The target was the HMA domain-containing protein from Coriobacteriales.

Target sequence: MKYIIKTEGLMCGHCDASVETELLKVAGVTDADADHETQTVEVETSEAVDTNLLAQAVHAAGEKFHALSVTEA

Starting nanobody, numbered sequentially along the chain: EVQLVESGGGLVQPGGSLTLSCAASGFTIDNKLMAWYRQAPGKKRELVAGIWSLGYALYMDSVKGRFTISRDNAKNSVYLQMNSLRAEDTAVYYCATNLDTDHYDIRNEEYYDLWGQGTLVTVSS

Folding the sequences together gives this model.
Amino acid sequence: MKYIIKTEGLMCGHCDASVETELLKVAGVTDADADHETQTVEVETSEAVDTNLLAQAVHAAGEKFHALSVTEA
Amino acid sequence: EVQLVESGGGLVQPGGSLTLSCAASGFTIDNKLMAWYRQAPGKKRELVAGIWSLGYALYMDSVKGRFTISRDNAKNSVYLQMNSLRAEDTAVYYCATNLDTDHYDIRNEEYYDLWGQGTLVTVSS
Repeated sequence: MKYIIKTEGLMCGHCDASVETELLKVAGVTDADADHETQTVEVETSEAVDTNLLAQAVHAAGEKFHALSVTEA
Repeated sequence: EVQLVESGGGLVQPGGSLTLSCAASGFTIDNKLMAWYRQAPGKKRELVAGIWSLGYALYMDSVKGRFTISRDNAKNSVYLQMNSLRAEDTAVYYCATNLDTDHYDIRNEEYYDLWGQGTLVTVSS
């Protein structure tokens, strides 16, 4: 399955990597691609994942990061 | 019946404080993104603050540092502590959520499918 997260607060490639690292810790997440230039994270999963857990991962990656929306693509 | 009921509004002087409450019934807020919106006379309804199910909060710049959103899942309620109130905070305040758990969009007013009746806050000098 694929989820699109719209974010705010990601400033650089290190932010992108931190978000990707936290998302990959979520059970069922197989790939994560964060892009601070578009404030977009693409998440691929092997199964349906609770969108609250995806949002939690983004928020855990940095104090100023917010997962403004999460939608299944 | 599924509903949200706001309370705690009233008349307050500039610099004063109020606590708004939002009680949910007919569903639990445990998994829900909850938000406070406000609508001033003649203005569009605008987001004030939101709180994700796990307690992370987002505030609009106009209220950051003065307002605090919190949730108490055991009481099935959300709160807005408003400090350092200003005349421009005068509005009807609404609590809102979406009962659909597949996705969310905190800043999109159309995302929210359940709204309370609103509680009036008047800040007058």

All structures and binding effects described here were computed, and none of the binders was made or assayed.

The first mutant, W52R in the binder's CDR2, ranked worse than the starting design. The tryptophan had rested against target H59, whereas the arginine variant could not be placed reliably on the target. A broad aromatic ring probably suited the histidine better than a flexible, charged chain did, and W52 was retained.

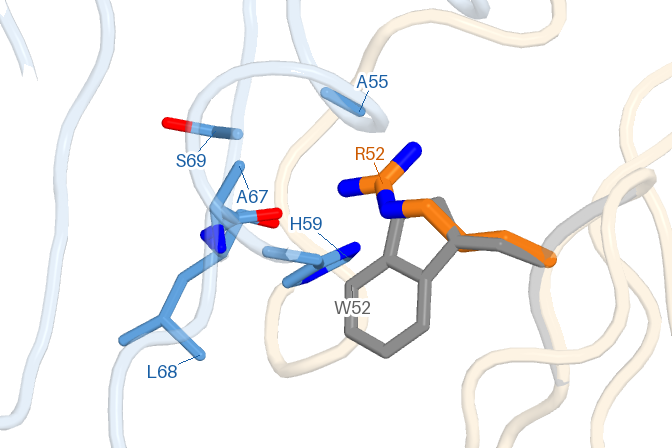
W52R laid onto the earlier pose, with the old side chain in gray, the new one in orange, and target residues including H59, A67 and L68 in blue. Dashes in these pictures mark polar contacts in a single prediction; the text counts only contacts that most of the models share.

Combining L58G in CDR2 with R107S in CDR3 gave weaker predicted binding than the starting design. Binder L58 had lain against target H66, while binder R107 had formed a salt bridge with target E8 and leaned on L68. The mutant yielded no dependable model of the complex. Shortening both side chains plausibly removed nonpolar contact and a charge pair, although the two effects could not be separated.

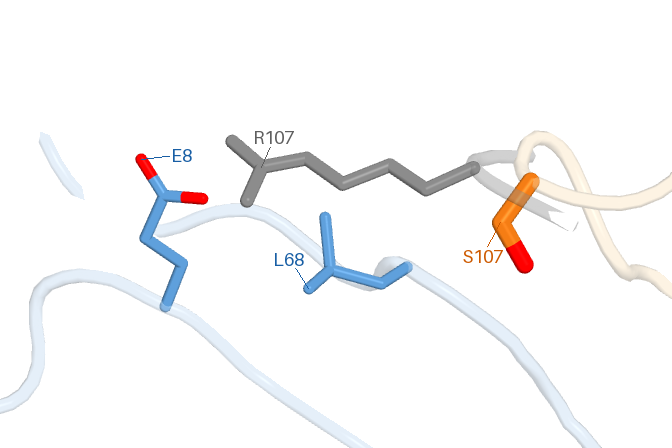
R107S beside target E8 and L68.

The CDR2 mutation L54Y was expected to enhance affinity greatly. Leucine had simply rested on Q56 in the target helix. Tyrosine preserved that contact and added hydrogen bonds to the backbone of target Q56 and to H59. Its ring apparently supplied packing surface while holding a hydroxyl within reach of polar groups on the helix. This mutant became the best design so far.

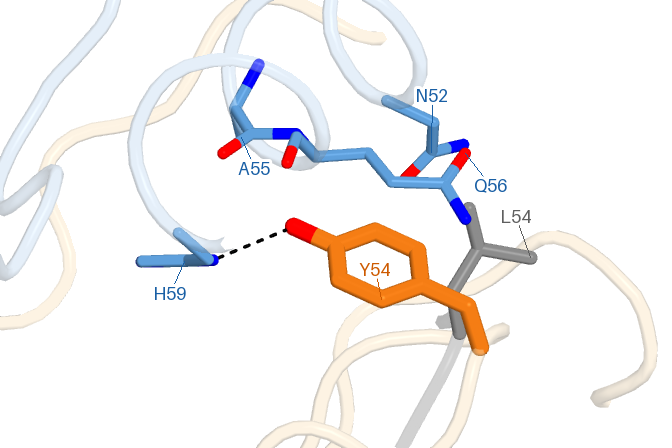
L54Y with target N52, A55, Q56 and H59.

On that background, Y54F was predicted to be deleterious. Phenylalanine lay against target A55, Q56 and H59 but, lacking a hydroxyl, made neither of the tyrosine's hydrogen bonds. A hydrogen bond from binder Y56 to target H66 also disappeared. The comparison suggested that the hydroxyl contributed something that ring packing alone could not replace.

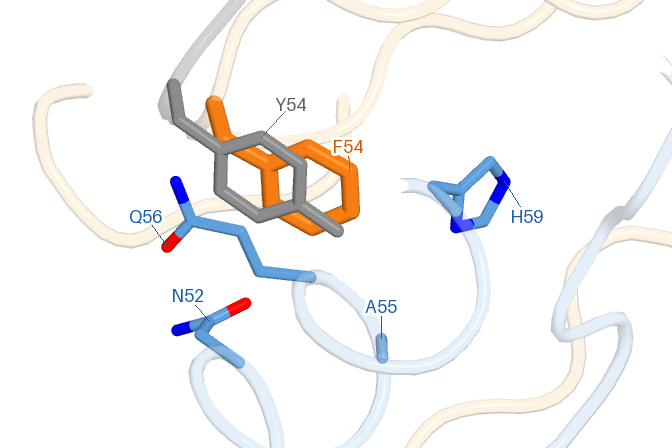
Y54F with target N52, A55, Q56 and H59.

The CDR3 double mutant Y104E/D105T ranked far worse than the best design so far. Binder Y104 had contacted target A55 and the strand from A67 to V70, hydrogen bonding to the A67 backbone and pairing its own backbone with that of V70. Binder D105 had sat against target S69. No reliable binding mode emerged for the mutant. Replacing a large ring with a carboxylate on this largely nonpolar patch was probably costly, but either mutation could have caused the decline.

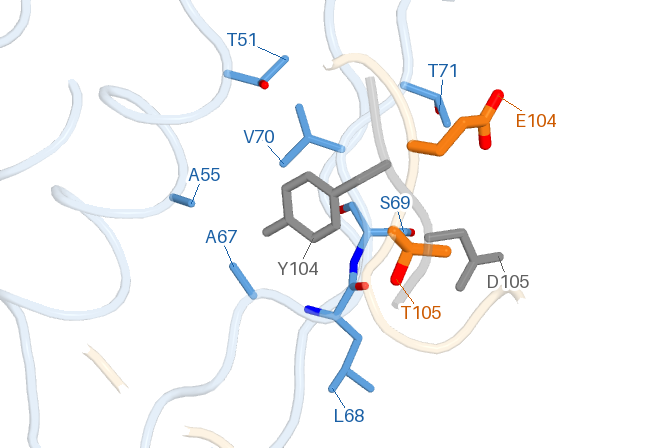
Y104E and D105T laid onto the earlier pose, near target A55 and the strand from A67 to T71.

R107P was predicted to be severely damaging. In the best design so far, the arginine only grazed target E8 and L68, so its contacts hardly accounted for so large an effect, and the mutant's position on the target was uncertain. Proline restricts the backbone and lacks an amide hydrogen. It may therefore have distorted CDR3 next to binder I106, which had paired with the backbone of target L68 in the starting complex.

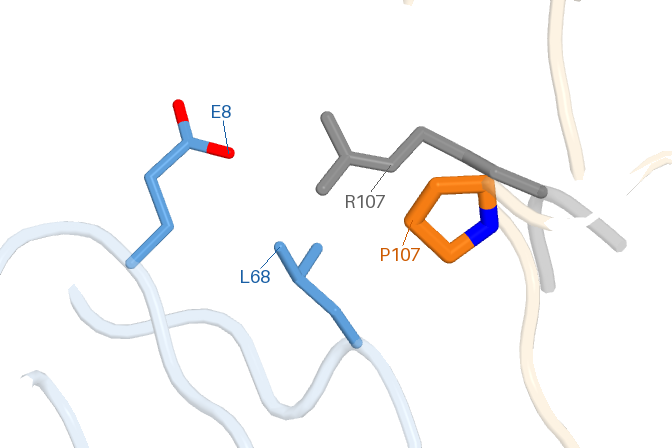
R107P beside target E8 and L68.

With D105T alone, predicted binding was much weaker. Threonine rested on target S69 just as aspartate had, so the contacts did not explain the result. The aspartate may have helped to maintain the shape of the loop. This mutation was thus sufficient for a large loss, and the earlier Y104E/D105T result could not be assigned to the glutamate alone.

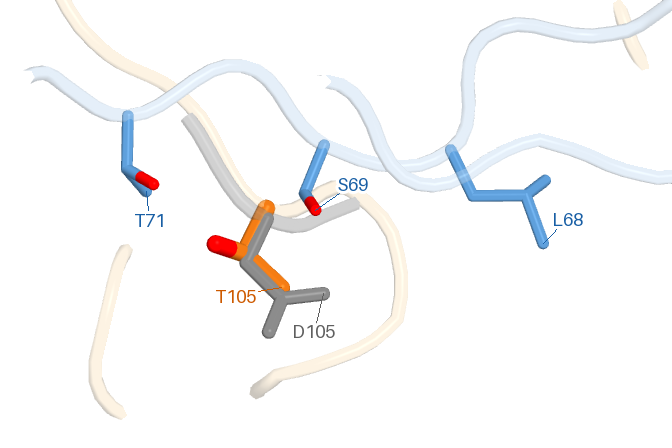
D105T with target L68, S69 and T71.

Y104H was expected to reduce affinity sharply. The tyrosine had bridged the target helix at A55 and the strand from A67 to V70, but the histidine variant gave no trustworthy complex. Histidine is aromatic, yet smaller and more polar, and it probably could not cover the same alanine, leucine and valine surface. Y104 stayed in place.

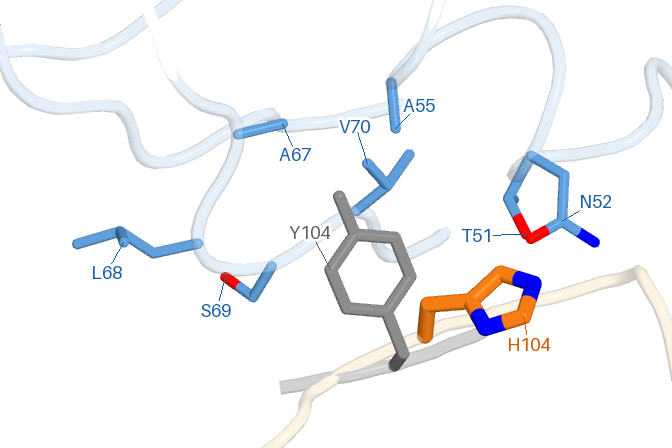
Y104H among target T51, N52, A55 and A67 to V70.

Back in CDR2, Y54Q ranked far worse than the best design so far. The tyrosine had packed against target Q56 and hydrogen bonded to its backbone and to H59, whereas the mutant's contacts could not be assigned with confidence. Glutamine can also form hydrogen bonds, so the result suggested that polarity was insufficient without the reach and rigid surface of the ring.

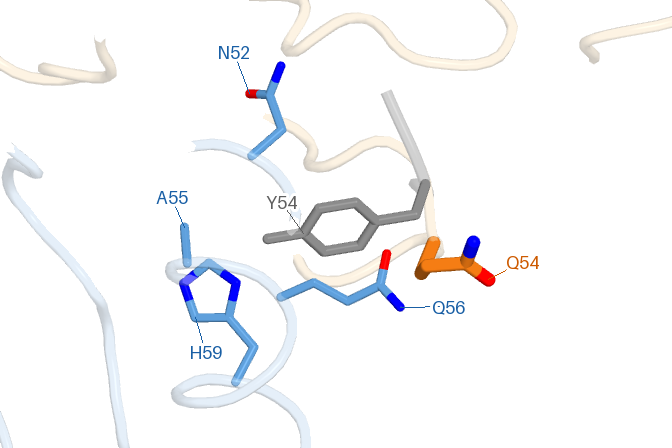
Y54Q with target N52, A55, Q56 and H59.

Y54S was predicted to be strongly deleterious. The model did not settle on a bound arrangement to replace the tyrosine's contacts with target Q56 and H59. Serine retains a hydroxyl but presumably held it too close to the binder backbone to reach the same partners. Together with the phenylalanine and glutamine mutants, this implied that the site favored ring and hydroxyl in combination.

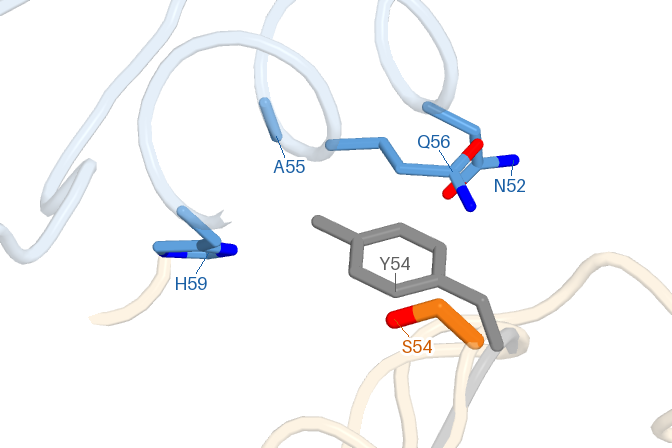
Y54S laid onto the earlier pose, with target N52, A55, Q56 and H59.

The paired CDR3 mutations D100R and H103V were predicted to be advantageous. Binder D100 had made no consistent contact, and the arginine only brushed target N52. Binder H103 had lightly touched target T51, V70 and E72, whereas the valine formed a backbone hydrogen bond to T51.

The nanobody also shifted on the target. Binder W52 left target H59 to lie against H66 and L68 and hydrogen bond to the A67 backbone. The hydrogen bonds from binder N31 to target N52 and from binder Y54 to the target Q56 backbone were lost. The gain may have arisen from this reseating more than from either new side chain directly, and neither mutation could be credited alone. Both were carried forward in the best design so far.

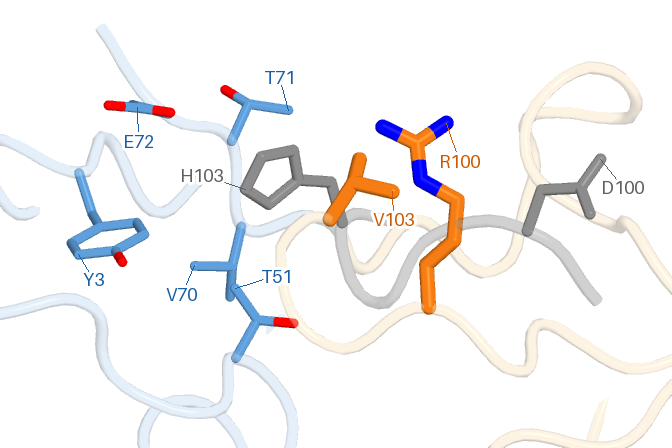
H103V and D100R with target Y3, T51, V70, T71 and E72.

Adding S53T and D102N to this design made predicted binding weaker. Binder S53 had hydrogen bonded to target Q56, which the threonine merely skimmed. At binder position 102, asparagine and aspartate alike made only marginal contact with target T51 and E72. The backbone hydrogen bond from binder N31 to target N52 returned without rescuing the mutant. Loss of the serine's bond was a plausible cause, though it was not isolated.

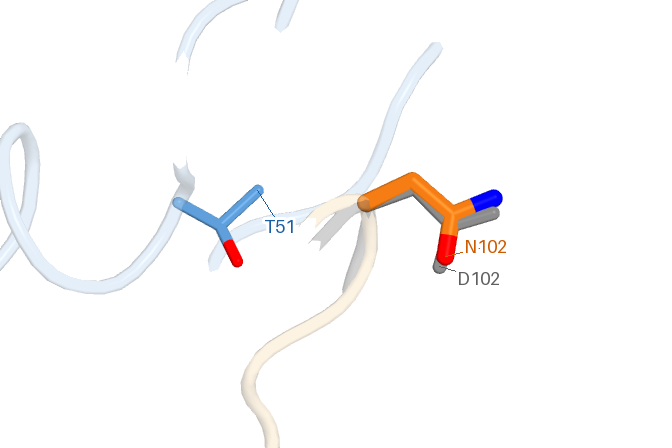
D102N beside target T51.

The mutant carrying T101P and D105L ranked far worse. In the shifted complex, binder T101 had rested on target D50 and made backbone hydrogen bonds with T51, while binder D105 had remained against target S69. The mutant had no well-defined placement. Proline could have disrupted the backbone pairing, but the leucine also replaced an aspartate already shown to be sensitive.

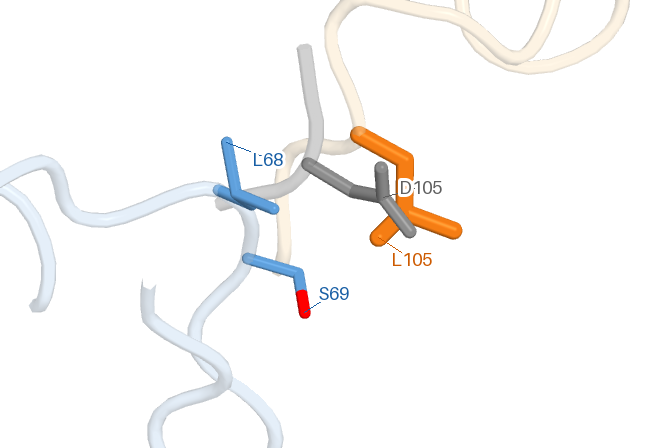
D105L beside target L68 and S69.

Together, Y54N and Y56L were expected to reduce affinity substantially. Binder Y54 had by now packed against target H59 and H66 and hydrogen bonded to H66, while binder Y56 had contacted H66 and hydrogen bonded to target E8. In the mutant the nanobody moved again: the asparagine found no lasting partner, the leucine lay on target A60, and binder W52 regained contact with target H59. The two tyrosines probably helped to hold CDR2 around H66 through combined ring packing and polar bonds.

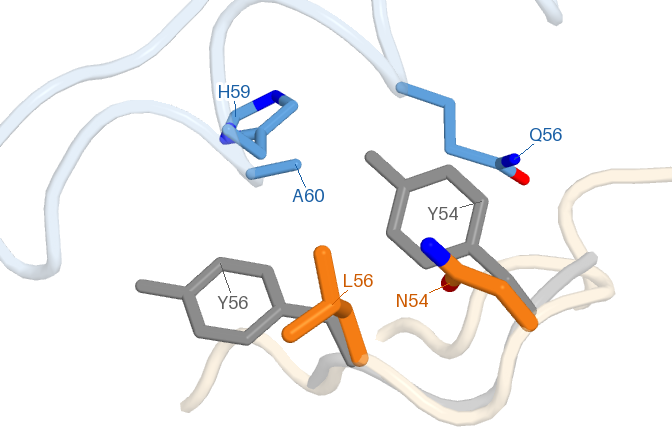
Y54N and Y56L near target Q56, H59 and A60, with the old binder laid onto the new pose.

V103I combined with D105L was predicted to be highly damaging. Binder V103 had bonded to target T51 through its backbone, and binder D105 had contacted target S69, but the mutant complex was too uncertain to interpret. Isoleucine could in principle make the same backbone bond, which cast suspicion on the loss of aspartate. Crowding by the larger side chain at position 103 could not be excluded.

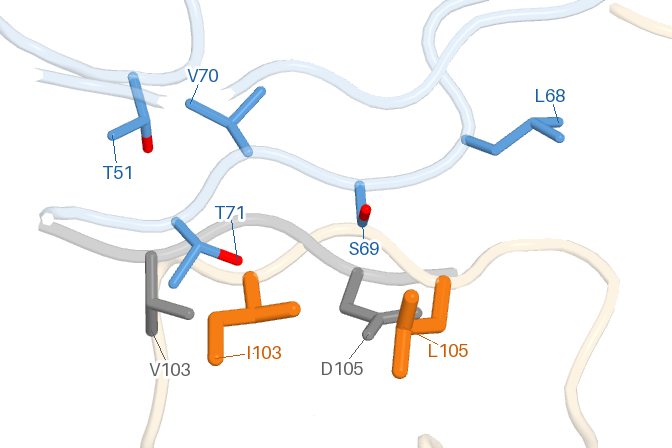
V103I and D105L with target T51 and L68 to T71.

Predicted binding was much weaker for the single mutant T101D. Aspartate preserved the threonine's packing on target D50 and its backbone hydrogen bonds with T51, but brought a negative charge close to that of D50. Because the other contacts survived, repulsion between the carboxylates was the most likely explanation.

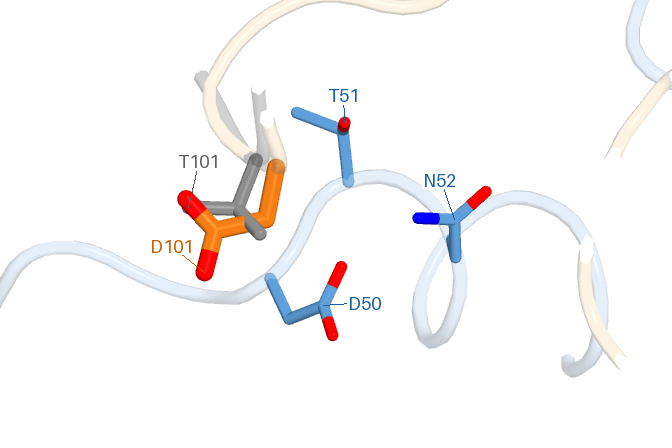
T101D with target D50, T51 and N52.

At the adjacent position, D102T was predicted to be beneficial. Aspartate had made glancing contact with target T51 and E72, and threonine only grazed T51, while binder I106 gained packing against target L68. The direct contacts explained little. Removing a negative charge near target E72 may have helped, or the branched threonine may have steadied the loop. The earlier D102N had also removed the charge, but its pairing with S53T left that question open. D102T was kept in the best design so far.

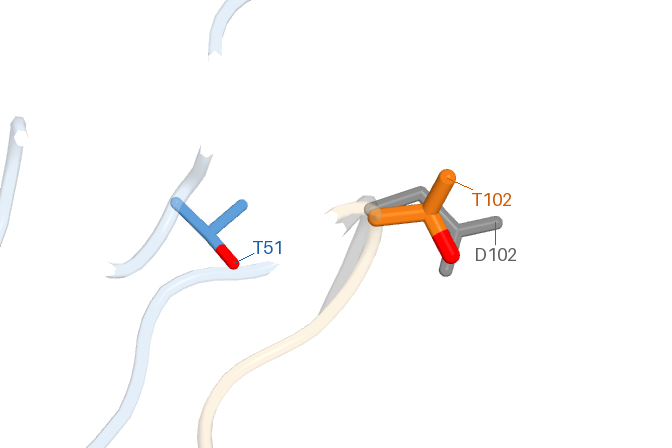
D102T beside target T51.

Introduced into that design, T101D and D105G ranked far worse. Binder position 101 exchanged its packing and backbone bonds for faint contact with target D50 and T51, and the glycine only skimmed target L68 and S69, where aspartate had packed on S69. The hydrogen bond from binder Y56 to target E8 was also lost. Charge repulsion and a more flexible backbone may both have loosened CDR3.

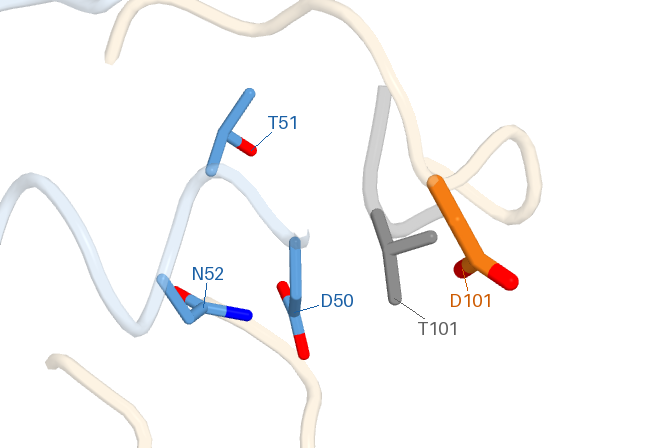
T101D in the double mutant, with target D50, T51 and N52.

T101D alone, now alongside T102, was predicted to be strongly deleterious. As before, the aspartate kept the threonine's contact with target D50 and backbone bonds with T51 while placing like charges together. The penalty persisted without the neighboring binder D102, which supported target D50 as the source of the repulsion.

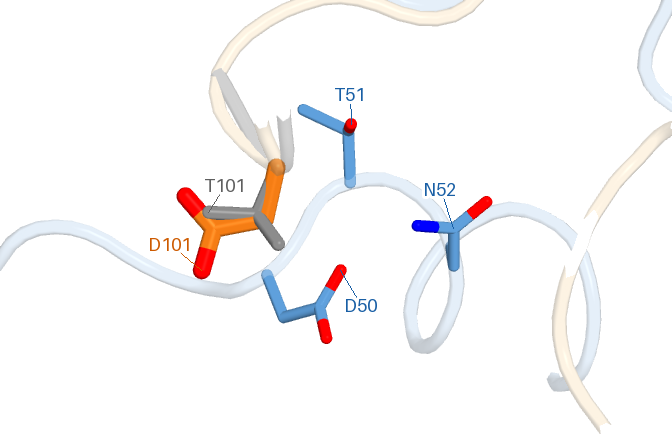
T101D as a single mutation, with target D50, T51 and N52.

The best design overall carried L54Y, D100R, D102T and H103V. It ranked far better than the starting nanobody, and its interface was predicted with confidence.

Final sequence: EVQLVESGGGLVQPGGSLTLSCAASGFTIDNKLMAWYRQAPGKKRELVAGIWSYGYALYMDSVKGRFTISRDNAKNSVYLQMNSLRAEDTAVYYCATNLRTTVYDIRNEEYYDLWGQGTLVTVSS

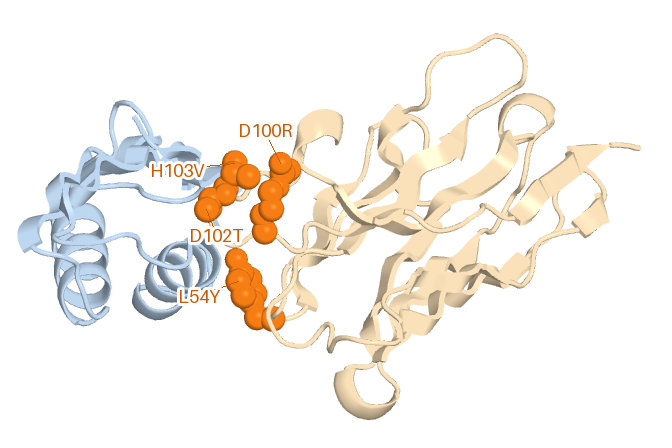
The whole final complex, with the target in pale blue, the binder in pale orange, and side chains that differ from the start as orange spheres.

Overall, the predictions favored a binder whose CDR3 paired with the target backbone: T101 with target T51, Y104 with target V70, and I106 with target L68, supported by a backbone bond from V103 to target T51. Within this loop, they favored a large tyrosine ring at 104 to span helix and strand, an uncharged threonine at 101 beside target D50, and aspartate at 105, although the contacts did not reveal why aspartate mattered. Threonine was preferred to aspartate at 102, while R100 and V103 were supported only as a pair.

In CDR2, the predictions favored aromatic side chains that could also hydrogen bond: W52 against target H66 to L68, Y54 against target H59 and H66, and Y56 against target H66 and E8. The mutations they argued against were a negative charge at 101, proline at 107, replacement of D105, and smaller or nonaromatic residues at 52, 54 and 104. At position 54, even removing the hydroxyl weakened predicted binding.